Nanobody design against PaREP6

The target was PaREP6, from Thermoprotei: MELLEEWRKADEEARRIRRESADWNFIEKQPELIKTALKLLVETGDLKMISKLFDIPLSELNDLRLKAKILLVLS

The starting binder, a nanobody numbered sequentially along its chain, was: DVQLQASGGGSVQAGGSLRLSCVASQNISGIKIMGWYRQVPGSQRERVALIHGEIIFYAGSVEGRFTISRDNAKNSIYLQMNNLKPEDSAVYYCRAFVGGDYWGQGTQVTVSS

Structure prediction before any mutation:
């Protein structure tokens, strides 16, 4: 079994878990900037990248992530 | 290191159209997000549009007039700008986040009334 194949499957599974756990009602109620940022966080799982791209302080984005119930794999 | 080459800027009259292109100089797998920013002298760069798969963001000031798209085979993104206004005049920059944060050279867009 290829290590790269295992890693890609784990990444896909983590994304699926984030999509399933997320509170979509909360996400859809947010202003467009925040809503898009949270949707991209579900897809990418990369809190720092989203914080940088949307100019949202990391702590504020993490608070929003927690309210949105987006499960991240910490590394 | 990733180099991004933006092109397609120019001068147009208000109501006109332009299409910007941004090509990555290297074949990049794992590009998570790409997009366009713009800057007028003396101001911070403004987020115009971002794309990741089917998820797209537009600034409110350009929504309905601008369209971002991606051609994975050419490692490129595009910005179709329709119904241009003088306030769209700026240097436009493409940006890619691919494990690192990379910016292209700017391309000037000038819209005259």
């Amino acid at each position: 079994m290829e290590l790269l194949e295992e890693w890609r499957k784990a990444d896909e599974e983590a994304r699926r878990i984030r999509r399933e756990s997320a509170d979509w009602n909360f996400i859809e109620k947010q202003p467009e900037l925040i809503k898009t940022a949270l949707k991209l966080l579900v897809e990418t799982g990369d809190l720092k990248m989203i914080s940088k791209l949307f100019d949202i302080p990391l702590s504020e984005l993490n608070d929003l992530r927690l309210k949105a119930k987006i499960l991240l794999v910490l590394s | 290191d990733v180099q991004l080459q933006a092109s397609g800027g120019g001068s147009v009259q208000a109501g006109g159209s332009l299409r910007l292109s941004c090509v990555a100089s290297q074949n990049i797998s794992g590009i998570k997000i790409m997009g366009w920013y713009r800057q007028v002298p003396g101001s911070q760069r403004e987020r115009v549009a971002l794309i990741h798969g089917e998820i797209i963001f537009y600034a409110g000031s350009v929504e309905g007039r601008f369209t971002i798209s991606r051609d994975n085979a050419k490692n490129s993104i595009y910005l179709q700008m329709n119904n241009l206004k003088p306030e769209d005049s700026a240097v436009y920059y493409c940006r890619a986040f691919v494990g690192g944060d990379y910016w292209g050279q700017g391309t000037q867009v000038t819209v005259s009334s």

All structures and binding effects described here were predicted, and none was measured.

Round 1. The change F97M replaced a CDR3 ring that rested against target M49. Predicted affinity stood level with that of the parent, the starting design, which was kept. M97 touched target M49 and L53, so a flexible hydrophobic chain seemed an adequate substitute for the ring.

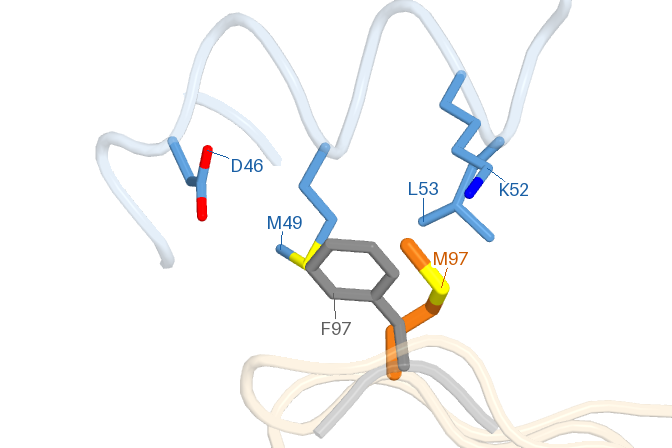
F97M beside target M49 and L53, with the old side chain gray, the new one orange and target residues blue. These views use one predicted model apiece and draw its polar contacts as dashes; a bond that most other predictions lack is treated as absent in the text.

Round 2. K32R, H52Q, F57N and D101I were made together. Binder K32 had touched target M49, H52 target L40 and E43, and F57 target L33, T36 and F54, while D101 formed a salt bridge with target K52. Predicted binding deteriorated sharply. The variant could not be placed reliably on the target. Losing a ring and a charge pair may have contributed, but no change was isolated.

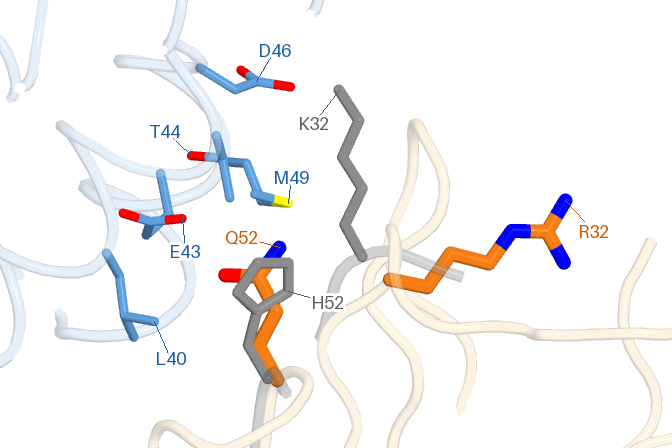
H52Q and K32R, overlaid on the parent's pose, near target L40, E43, D46 and M49.

Round 3. F57Q was made alone, replacing the CDR2 ring that lay across target L33, T36 and F54. Affinity was expected to fall. The binding geometry became uncertain, probably because a polar amide covers this largely hydrophobic patch poorly.

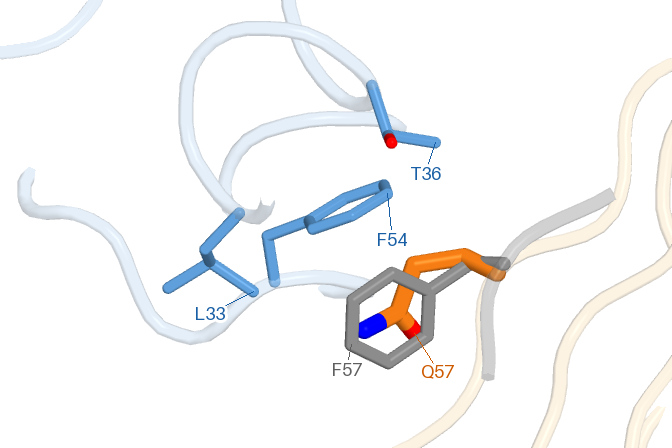
F57Q with target L33, T36 and F54.

Round 4. I33Q, I55Y, F57L and F97V were combined. Binder I33 had contacted target L40, M49 and L53, and I55 target K39, L40 and E43. F57 had covered the target's L33/T36/F54 patch, and F97 its M49. In silico, affinity declined steeply relative to the parent. No dependable complex emerged, and with four hydrophobic contacts altered at once, the loss could not be traced to any one.

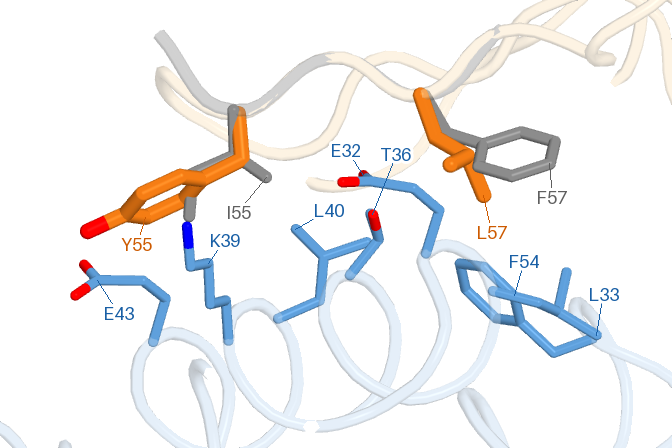
I55Y and F57L, overlaid on the parent's pose, near target L33, T36, K39, L40 and F54.

Round 5. F57Y added a hydroxyl to the ring facing target L33, T36 and F54. Computed affinity stood level with that of the parent, and the change was not kept. Y57 met the same three residues, suggesting that the ring supplied the useful contact and the hydroxyl was simply tolerated.

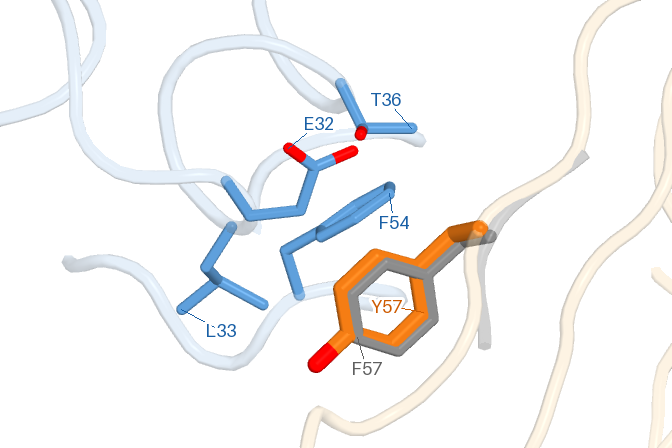
F57Y with target E32, L33, T36 and F54.

Round 6. I33W and F57L altered the binder's contacts with target L40, M49 and L53 and with target L33, T36 and F54, respectively. Modelled binding deteriorated severely, leaving no trustworthy pose. Tryptophan may have crowded its site, or leucine may have covered too little of the ring's patch.

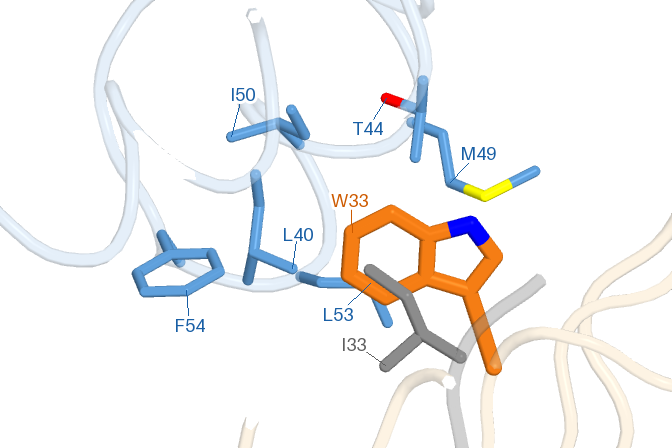
I33W among target L40, M49, L53 and F54.

Round 7. I55F put a ring in place of the CDR2 isoleucine lying against target K39, L40 and E43. Affinity was predicted to fall. The model did not settle on a binding position, perhaps because the ring was too bulky there.

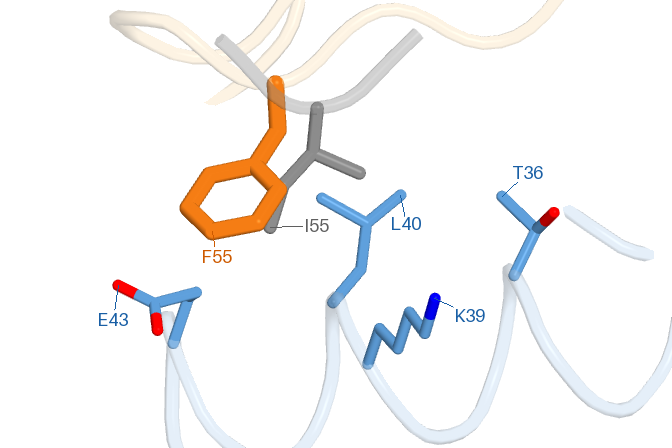
I55F with target T36, K39, L40 and E43.

Round 8. I55L changed the branching of the same side chain, next to target K39, L40 and E43. In silico, affinity declined relative to the parent, and the pose was again doubtful. Leucine matches isoleucine in size and hydrophobicity, so shape appeared to matter, possibly the branch close to the backbone.

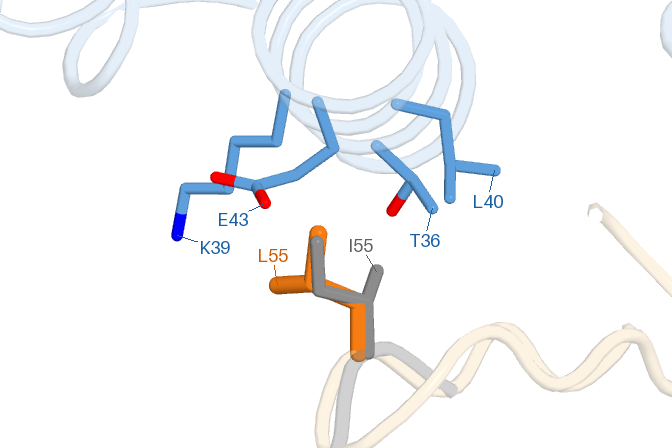
I55L with target T36, K39, L40 and E43.

Round 9. I55A shortened that contact with target K39, L40 and E43 to a methyl group. Predicted affinity stood below that of the parent, with no reliable placement. Since larger, equal-sized and smaller replacements had all fared worse, isoleucine seemed to fit this surface closely.

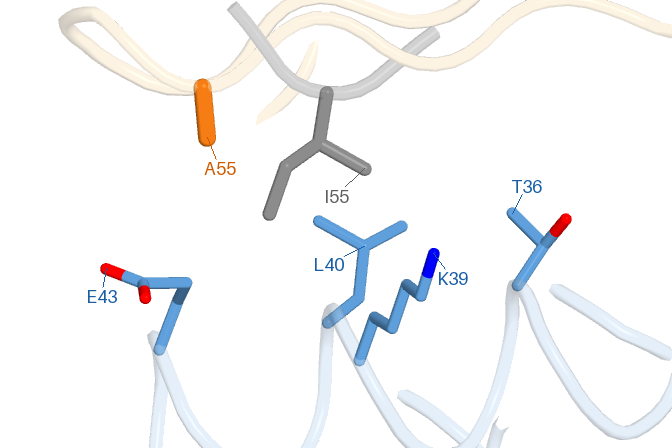
I55A with target T36, K39, L40 and E43.

Round 10. I55W, F57V, R95L and F97L were made together. Binder I55 had touched target K39, L40 and E43, F57 target L33, T36 and F54, and F97 target M49. R95 had leaned on target L53, near the like charge of target K52. Computed binding deteriorated greatly, and the arrangement of the complex was unresolved. Any benefit from removing that repulsion was hidden among the other changes.

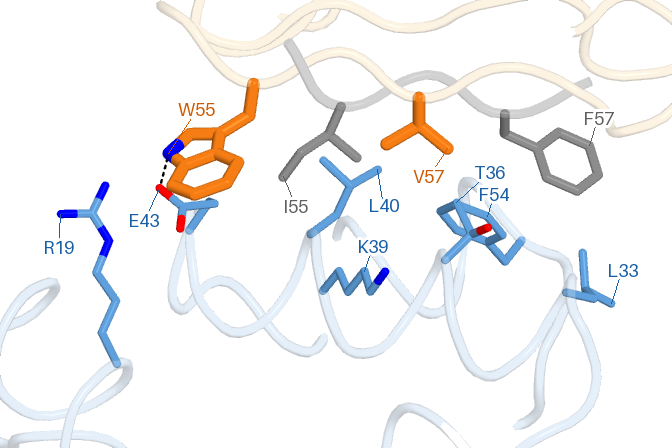
I55W and F57V near target L33, T36, K39, L40 and F54.

Round 11. I33V and H52R were paired. Binder I33 had contacted target L40, M49 and L53, and H52 target L40 and E43. Affinity was expected to rise, and this variant became the parent. The pose shifted, with V33 keeping target M49 and L53, and R52 reaching target L40, E43 and T44 despite the nearby positive charge of target R15. Binder L50 gained contact with target L53, while R95 lost it. A longer, positive chain near E43 and a smaller residue at 33 may have seated the binder better, though their effects were not separated.

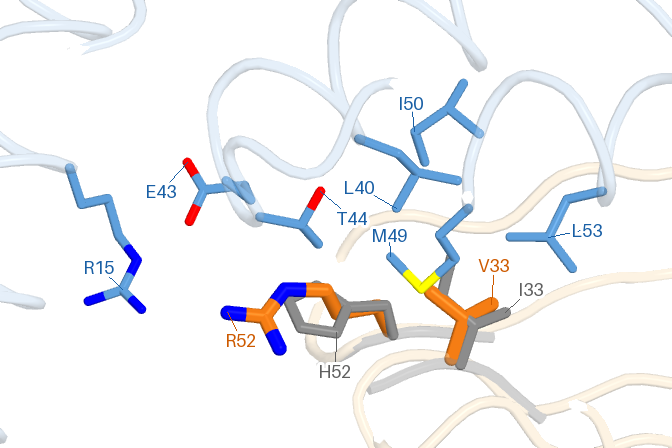
H52R and I33V with target R15, L40, E43, T44, M49 and L53.

Round 12. I55M and F97V were applied to the new parent, where I55 touched target K39 and L40, and F97 target M49, K52 and L53. In silico, affinity declined sharply, and no credible pose was found. Methionine lacks isoleucine's branch and valine lacks phenylalanine's reach, so either could have been responsible.

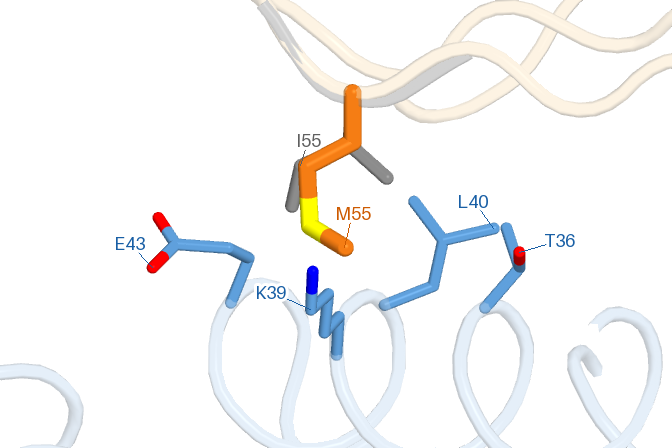
I55M, overlaid on the parent's pose, near target T36, K39, L40 and E43.

Round 13. K32Y, R52Q, F57D and F97V were combined. Binder K32 had formed a salt bridge with target D46 and touched M49, while R52 lay against target L40, E43 and T44. F57 had covered target L33, T36 and F54, and F97 target M49, K52 and L53. Predicted affinity stood far below that of the parent, and the binder's position was uncertain. Placing an acid on a hydrophobic patch and removing two positive charges near target acids were plausible, unseparated causes.

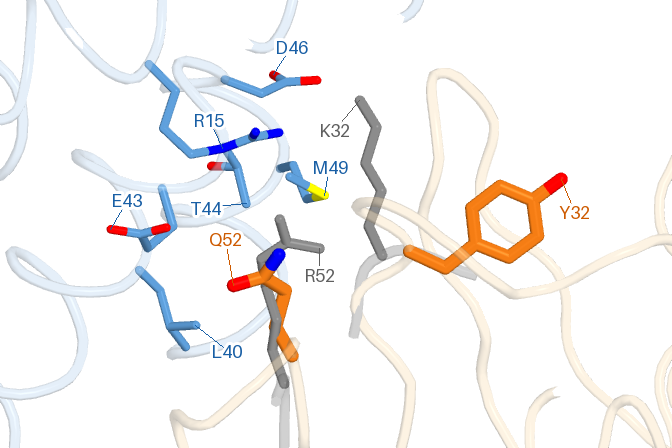
R52Q and K32Y near target L40, E43, T44, D46 and M49.

Round 14. G30D, I31G, F57Y and F97M were made together. G30 and I31, in CDR1, had no lasting target contact, whereas F57 touched target L33, T36 and F54, and F97 target M49, K52 and L53. Modelled binding improved, and all four changes were carried forward. D30 and G31 made no stable contact either, Y57 retained its patch, and M97 touched target M49 and L53. Elsewhere, binder R52 gained a salt bridge with target E43, R95 regained target L53, and D101 pressed against target K52. F57Y and F97M had each been neutral in the starting design, so an altered CDR1 conformation may have helped, but no change could be credited alone.

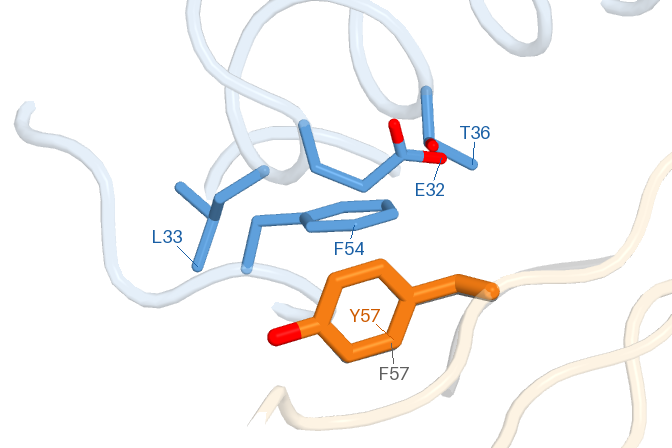
F57Y with target E32, L33, T36 and F54.

Round 15. R95K altered the CDR3 residue resting on target L53, close to target K52. Affinity was predicted to fall steeply. K95 only grazed L53, binder Y37 lost its hydrogen bond to the L53 backbone, and D101 no longer lay snugly against K52. Since the charge was unchanged, arginine's reach and flat guanidinium group probably supported this cluster of contacts.

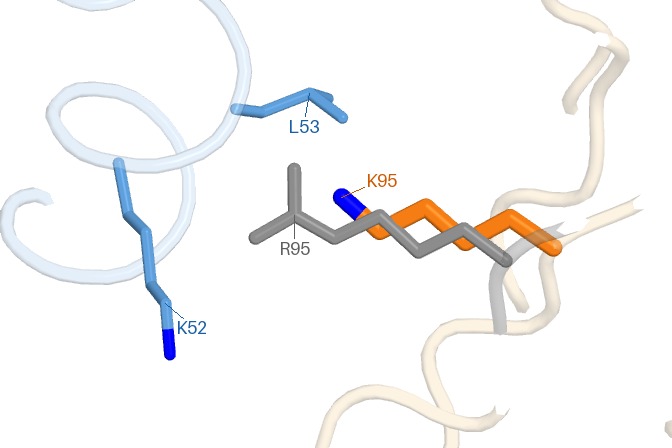
R95K with target K52 and L53.

Round 16. K32N replaced a CDR1 lysine that had no persistent target contact in this parent. In silico, affinity improved over the parent, and the change was kept. N32 made no lasting contact either, and binder D101 lost its close packing with target K52 while keeping the salt bridge. The contacts did not explain the gain.

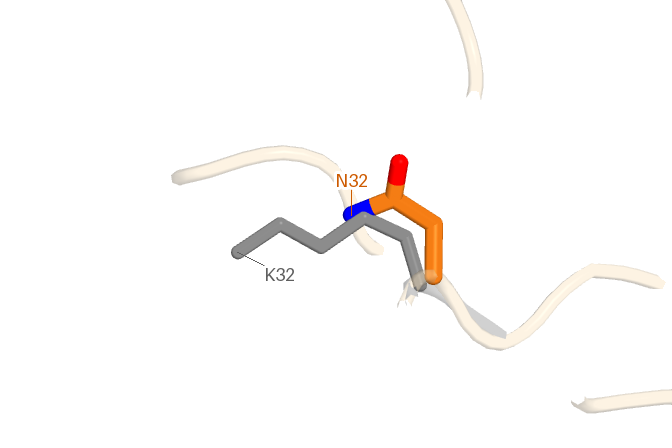
K32N, with no target residue close enough to be drawn.

The round 16 variant was the best overall, with a confidently modelled interface and predicted binding far better than at the start. It carried G30D, I31G, K32N, I33V, H52R, F57Y and F97M.

Its sequence was: DVQLQASGGGSVQAGGSLRLSCVASQNISDGNVMGWYRQVPGSQRERVALIRGEIIYYAGSVEGRFTISRDNAKNSIYLQMNNLKPEDSAVYYCRAMVGGDYWGQGTQVTVSS

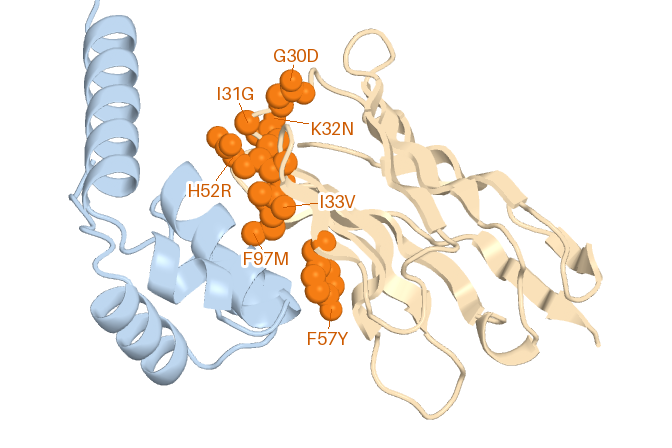
The final complex, with the target pale blue, the binder pale orange and side chains that differ from the start as orange spheres.

The predictions favored a binder that covered the target's hydrophobic helical surface and made polar contacts around it. In CDR2, they favored an aromatic ring, F or Y, at 57 over target L33, T36 and F54, and isoleucine at 55 against target K39 and L40. Arginine at 52, paired with target E43, and valine at 33, on target L53, were supported only as a pair. In CDR3, they favored arginine at 95 against target L53, and either F or M at 97 against target M49.

Several other binder residues were part of the final interface without being tested singly. Y37 and R47 hydrogen-bonded to the backbone of target L53, with R47 also bonding to that of F54, and L50 touched both residues. R47 and D101 formed salt bridges with target D55 and K52, respectively. Binder positions 30 to 32 accepted changes despite ending with no steady target contact.

The predictions argued against glutamine at 57, lysine at 95, and phenylalanine, leucine or alanine at 55. Other non-aromatic residues at 57, bulky or polar ones at 33, and valine or leucine at 97 appeared only in poorly performing combinations, making them weaker warnings. Even a conservative change could lower predicted affinity, so the target appeared to select for side-chain shape as well as charge and hydrophobicity.